A tryptophan lay on one strand of the binding site in the target, a Nudix-family protein from Clostridium. With a histidine, a tyrosine and a glutamate it formed a largely aromatic patch, bordered by loops bearing basic and hydrophobic side chains. The binder was a helical miniprotein of 65 residues. All structures were predicted and all binding outcomes inferred from them, with nothing measured.

Target sequence: MVDELLDIYDKNGKKTGVIKKRGDRLQEGEFNFAIELWVINSSNEILIQKRAACRKVLPNIWGMTTGYIKSGEDTQSGCIREAKEEIDLEILKEDLNLICNLTHGNTMWDVFAVKKSYDISRAILQKEEVSEIRWVSINEFKEMINNGKAFKYSEIYDILNKIQEILMI

Starting binder sequence: MSKQLRKILLKTKKEALKHGLNPQVAKKAIFSFAFRGQGDLTDEEIEDIEALVEEYKELYEKLNQ

This is the structural model for those sequences.
């Protein structure tokens, strides 16, 4: 298995010049960077993906496209790569809307949204990562969080509010 | 378990209990924060988190008797 190399960032989001392997533990004040992508269609639905049953952490749980950015990428490039790899979605840098930056522990997150029509019946999923994708309403996704079927973190409802604002535009 | 992971988990457990989250939802929150904050989890870390979730479940049941 090829080791994924990650650039290490300081608390201000600047690359330090240090490179570590994915899975290496970070010191206090060191950060890696990840992305989270929210895909929205013209019917006011969000695209969710189900973690494959073989995943060690949170198997069969619904969430968004996420991933670490690799050494040499910026967050937009990493987002585009992850979308293509996991769910076969083609997006362009100009399609991405940065809706917030979050810091959780030693990971900084850029949370992106994209408005995109996507025919999920033709998607070729990375089966080791993602077993299923679905369009759901924001209200249905909130129910899934409340029922323990989806990822949950502190900011997720604030993010859902921002997604609804984007839909009104 | 690293100091950083332990801090994340204890804070998340405390907040979940304060808000009365049922154990199934609390488990998802605890694992989500661990994963989002530290990244990939080792088998040992997963076992430690499972033990913390079981501890949470016991506290939750005691408080809701």
């Amino acid at each position: 298995m090829v080791d994924e190399l990650l650039d290490i960032y300081d608390k201000n989001g600047k690359k330090t010049g240090v490179i570590k392997k994915r899975g290496d533990r970070l010191q206090e004040g060191e950060f890696n960077f990840a992305i989270e992508l929210w895909v929205i269609n013209s019917s006011n639905e969000i695209l969710i993906q189900k973690r494959a049953a073989c995943r060690k952490v949170l198997p069969n749980i619904w969430g968004m496209t996420t991933g670490y950015i690799k050494s040499g990428e910026d967050t937009q490039s990493g987002c585009i790569r992850e979308a293509k790899e996991e769910i076969d979605l083609e997006i362009l840098k100009e399609d991405l809307n940065l809706i917030c930056n979050l810091t959780h522990g030693n990971t900084m997150w850029d949370v992106f949204a994209v408005k995109k029509s996507y025919d999920i019946s033709r998607a070729i999923l990375q089966k080791e990562e993602v077993s299923e994708i679905r369009w759901v309403s924001i209200n249905e996704f909130k129910e899934m969080i409340n029922n323990g079927k989806a990822f949950k973190y502190s900011e997720i409802y604030d993010i859902l509010n921002k997604i609804q604002e984007i839909l009104m535009i | 378990m690293s100091k950083q992971l332990r801090k994340i988990l204890l804070k998340t457990k405390k907040e979940a209990l304060k808000h009365g989250l049922n154990p199934q939802v609390a488990k998802k929150a605890i694992f989500s924060f661990a994963f989002r904050g530290q990244g990939d989890l080792t088998d040992e870390e997963i076992e430690d988190i499972e033990a913390l979730v079981e501890e949470y479940k016991e506290l939750y049941e005691k408080l809701n008797q």

The starting design lay against the site mainly through its second helix and the following loop. It served as the first baseline, the best design so far, from which each variant was made and against which it was judged.

Following the paired swaps F33W in the second helix and D40I in the loop, the binder was predicted to bind less tightly. F33 had rested against target H104, Y153 and S154, while D40 had formed a salt bridge with target R22 and a backbone hydrogen bond to target R25. The variant could not be placed reliably, and either the larger ring or the lost charge may have been responsible.

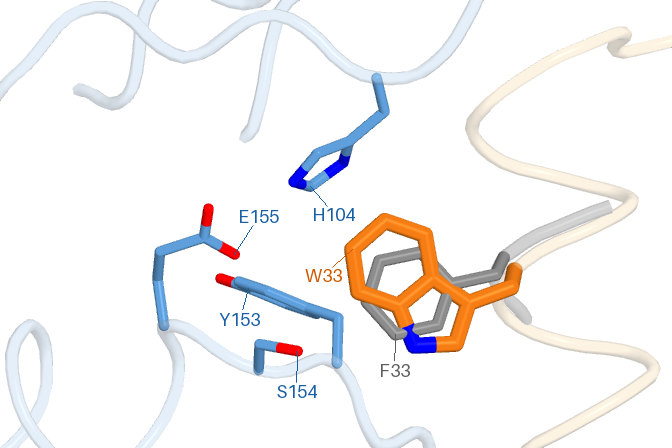
F33W beside target H104, Y153 and S154, with the old side chain in gray, the new one in orange and target residues in blue. Throughout, dashed lines are the polar contacts of just the one model drawn; the text goes by what most predictions agree on, which may be fewer bonds.

Once R36I was in the second helix, predicted affinity was far lower. Binder R36 had lain against target H104, W109 and Y153, forming a salt bridge with target E36 and a hydrogen bond to H104, while its backbone bonded to target T107 and W109. No dependable complex emerged for isoleucine, whose branch close to the backbone may have suited this patch poorly.

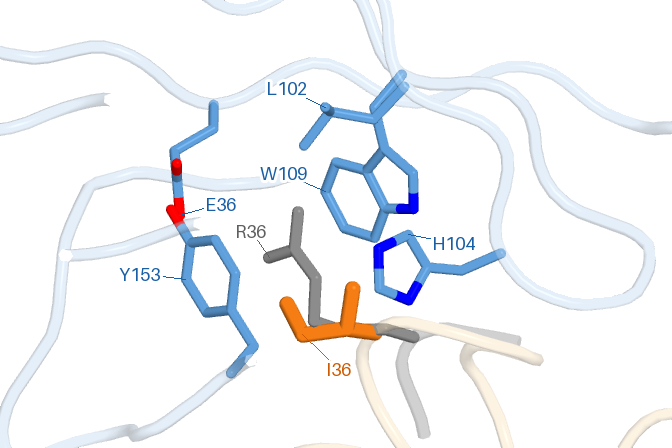
R36I among target E36, H104, W109 and Y153.

Under R36F, the modelled interface became weaker. Phenylalanine offered an aromatic ring to aromatic neighbours, but lacked the flexibility and polar tip of arginine. Its placement was uncertain, so a mismatch of shape remained only an inference.

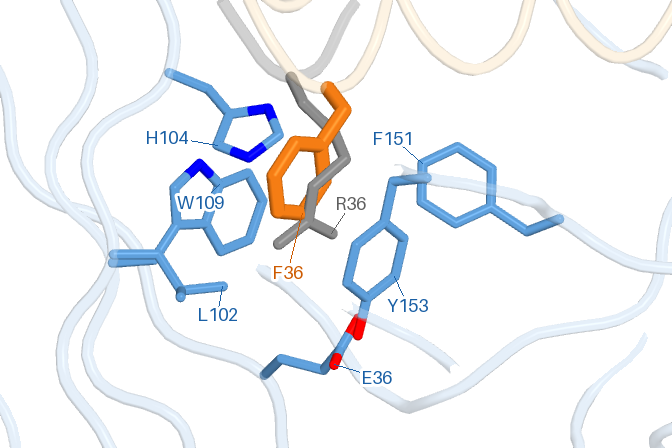
R36F with target H104, W109, F151 and Y153.

R36Y and G37H together were expected to lower affinity sharply. They replaced both the arginine and the adjacent glycine, whose backbone had hydrogen-bonded to that of target N106. Neighbouring rings may have crowded the end of the helix, but there was no trustworthy structure, and the effects of the swaps could not be separated.

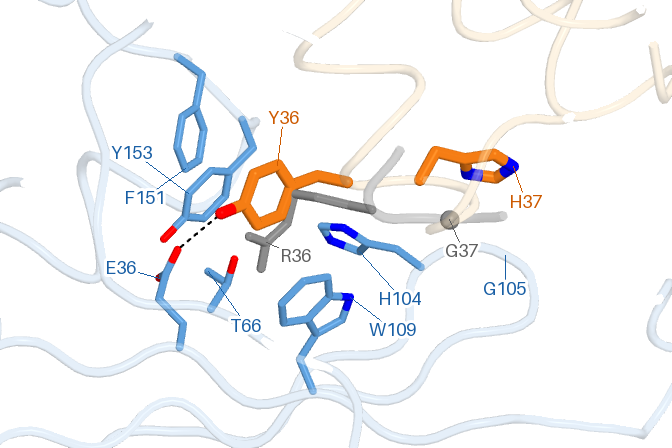
R36Y and G37H near target E36, H104, G105 and W109.

In the calculations, L41D appeared to compromise binding. The leucine, in the binder's loop, had made a hydrophobic contact with target V57. The variant had no well-defined position on the target, but a short, charged aspartate was plausibly a poor companion for valine.

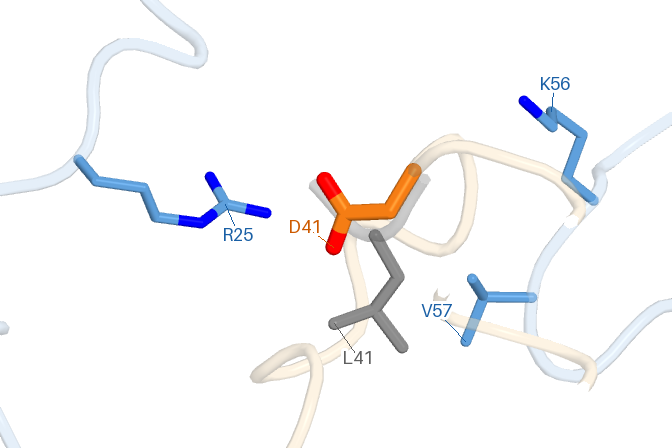
L41D laid onto the earlier design's pose, with target R25, K56 and V57.

With R36K engineered into it, the binder was predicted to be a looser partner. Lysine preserved the positive charge but lacked the flat guanidinium group of arginine, and no reliable binding mode was obtained. Charge alone therefore seemed insufficient, and the starting design remained the baseline.

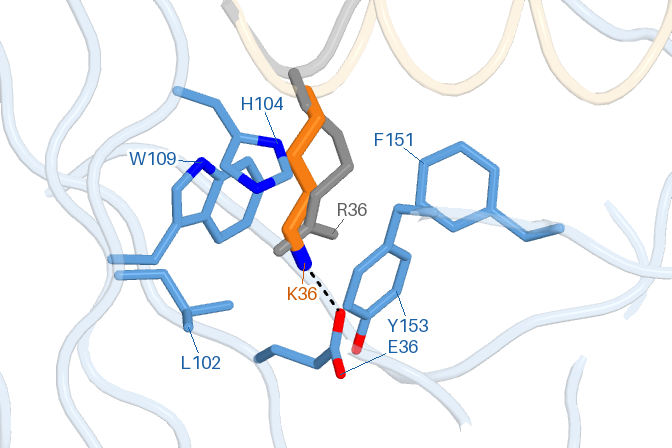
R36K amid target E36, H104, W109 and Y153.

Following G37S, near the end of the second helix, the binder was predicted to bind more tightly. Serine kept the backbone hydrogen bond to target N106 and added backbone bonding to target T107, although binder R36 lost its own bond to T107. Because the new bonding involved the main chain, the gain may have come from a small adjustment in how the helix met the target strand. G37S was carried into the baseline.

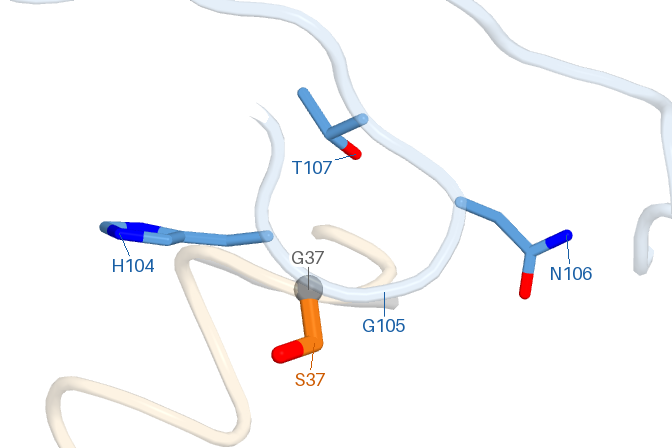
G37S alongside target H104, G105, N106 and T107.

Once V25F and S37E were both in the second helix, computed affinity was far lower. Binder V25 had touched target N147 and K152, and S37 had supplied the backbone bonds to target N106 and T107. Each swap added bulk, but the complex was too uncertain to show which mattered, and neither was kept.

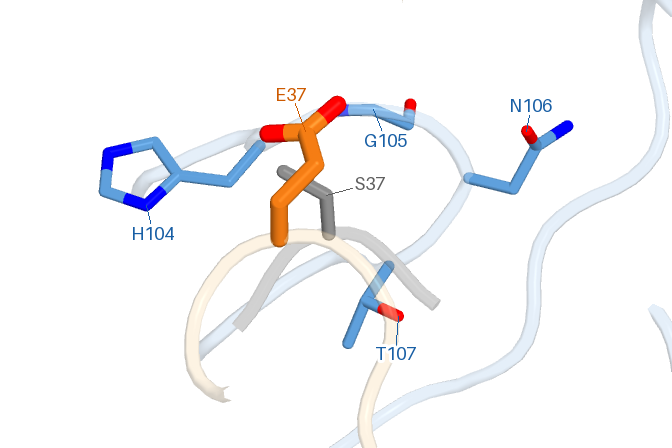
S37E with target H104, G105, N106 and T107.

Under L41F, the predicted interface became neither appreciably stronger nor weaker. Phenylalanine preserved the contact with target V57 and added a backbone hydrogen bond to target K56, without evident benefit. Taken with the aspartate variant, this suggested that the loop position needed hydrophobic character more than a particular shape. The baseline retained leucine.

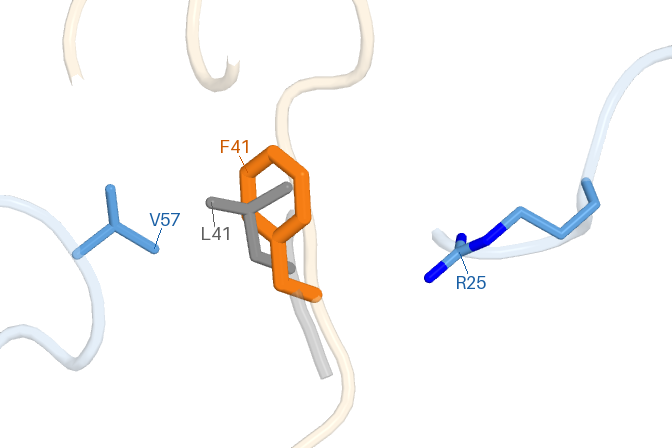
L41F next to target R25 and V57.

F35E, in the second helix, was expected to raise affinity greatly. In the baseline, phenylalanine had simply leaned on target V57. Glutamate maintained that contact and formed a salt bridge with target R51, which probably explained much of the gain, since it answered a positive charge that the ring had left unpaired. Elsewhere, binder F31 reached V57, and the backbone of binder R36 regained its bond to target T107. F35E joined G37S in the baseline.

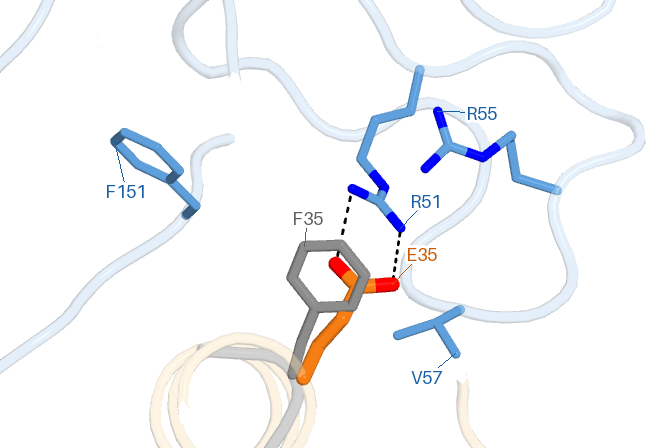
F35E among target R51, R55, V57 and F151.

According to the predictions, S37N appeared to compromise binding severely. Asparagine touched target H104 and hydrogen-bonded to the backbone of target G105, but gave up the bonds that serine had made to N106 and T107. Binder Q4 also lost its hydrogen bond to target N106, and contact with target K152 shifted from binder V25 and A29 to S32 and F33. The larger side chain thus seemed to displace the helix, and serine stayed.

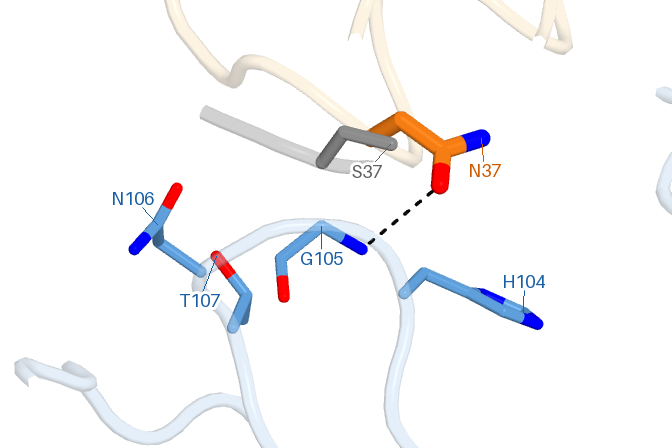
S37N beside target H104, G105, N106 and T107.

When R36K was engineered into this newer baseline, the binder was modelled as a far looser partner. This time lysine could be placed, and it kept the salt bridge with target E36, the packing against target H104, W109 and Y153, and the backbone bond to W109. It lost the hydrogen bond to H104 and the backbone bond to target T107. The salt bridge was evidently not enough, and poorer seating of the backbone may have contributed.

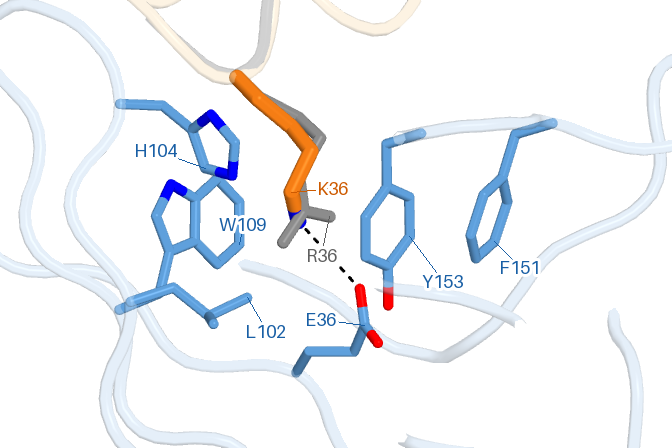
R36K with target E36, L102, H104, W109 and Y153.

Following F31K in the second helix and G39M in the loop, the binder was predicted to bind far less tightly. F31 had covered target V57 and L58, and the G39 backbone had hydrogen-bonded to target Y68. A charge on that hydrophobic surface, or the loss of glycine's conformational freedom, could have accounted for the result. No credible complex was available to distinguish them, and the baseline stood.

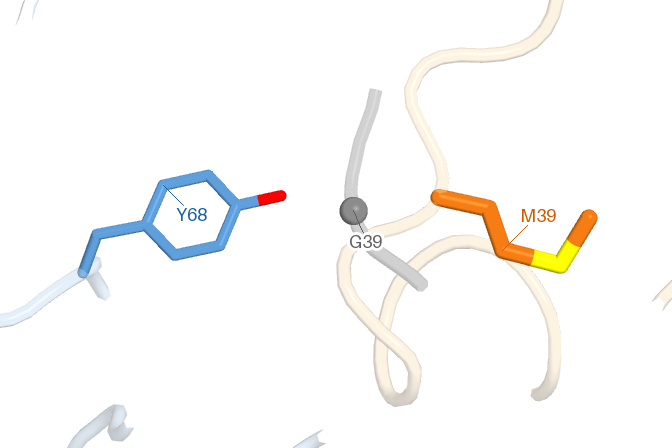
G39M near target Y68.

Once K28V and S32T were in the second helix, predicted affinity was higher. Valine gave up the lysine's hydrogen bond to the backbone of target G148, but extended the packing from target I61 and G148 to include L58 and F151. Threonine similarly exchanged the serine's bond to the backbone of target K152 for packing against K152 and Y153. Binder Q24 now touched G148 and bonded to its backbone, while binder V25 reached target N147. Closer nonpolar packing seemed to outweigh the lost bonds, although neither swap could be credited alone. Both entered the baseline.

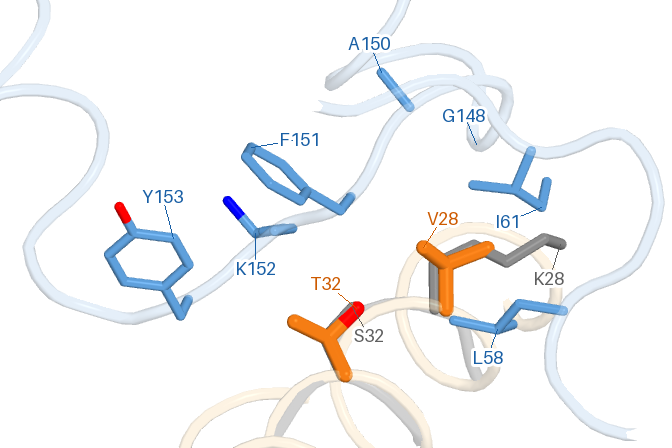
K28V and S32T with target L58, I61, G148, F151, K152 and Y153.

Under V25Q, early in the second helix, the computed interface became weaker. Valine had nestled against target N146, N147 and K152, whereas glutamine only hydrogen-bonded to the N146 backbone. Binder T32 gained contact with target F151, but binder Q24 and V28 lost their packing against target G148 and L58, respectively. The polar bond apparently failed to repay the lost packing, and valine was retained.

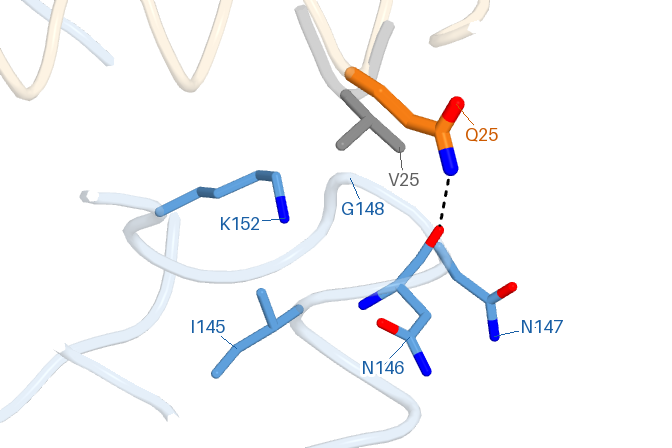
V25Q alongside target N146, N147, G148 and K152.

R36L in the binder was expected to leave affinity essentially intact. Leucine lost the salt bridge with target E36 and the hydrogen bond to target H104, and binder V25 slipped away from target N146. However, leucine still lay against target H104, W109 and Y153 and kept the backbone bonds to T107 and W109. Fit and backbone seating may therefore have mattered more than charge, a reading consistent with the lysine results. Isoleucine and phenylalanine had been tried only in the starting design, so their poorer showing could have reflected either shape or a less supportive background. The baseline kept arginine.

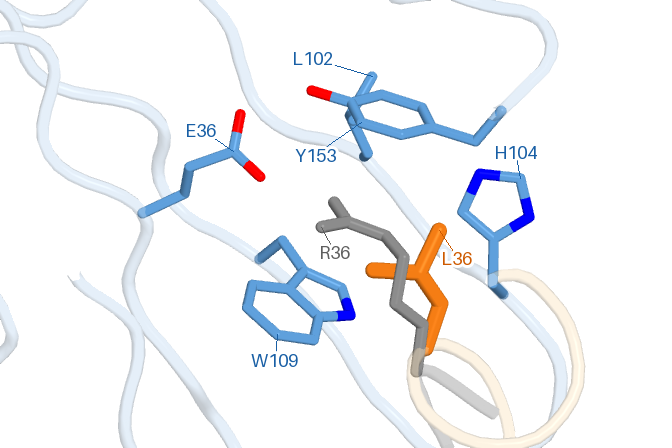
R36L among target E36, H104, W109 and Y153.

The best design overall carried K28V, S32T, F35E and G37S. It had a confidently modelled interface and was predicted to bind far better than the starting design.

Final binder sequence: MSKQLRKILLKTKKEALKHGLNPQVAKVAIFTFAERSQGDLTDEEIEDIEALVEEYKELYEKLNQ

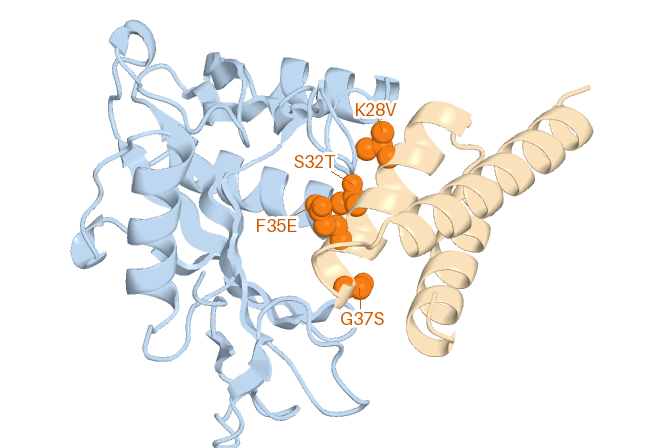
The whole final complex, with the target in pale blue, the binder in pale orange and the side chains that differ from the start as orange spheres.

Taken together, the predictions favored a binder whose second helix carried the interface. The clearest preferences were for glutamate at position 35, paired with target R51, and a small serine at 37, where the backbone met target N106 and T107. Position 36 called for a side chain that fitted against target H104, W109 and Y153 while preserving the backbone bonds, as arginine did, and leucine too in the final background. Compact, branched residues were favored earlier in the helix, with valine at 25 and the pair of valine at 28 and threonine at 32. In the loop, position 41 accepted either leucine or phenylalanine against target V57.

The predictions disfavored lysine, isoleucine or phenylalanine at binder position 36, asparagine at 37, glutamine at 25 and aspartate at 41. Other large residues at 37 were also suspect, though they were tested only alongside a second swap. Binder F31, F33, G39 and D40 were likewise changed only in pairs that fared worse, so the cautious choice was to keep the aromatic packing, the flexible glycine and the salt bridge to target R22.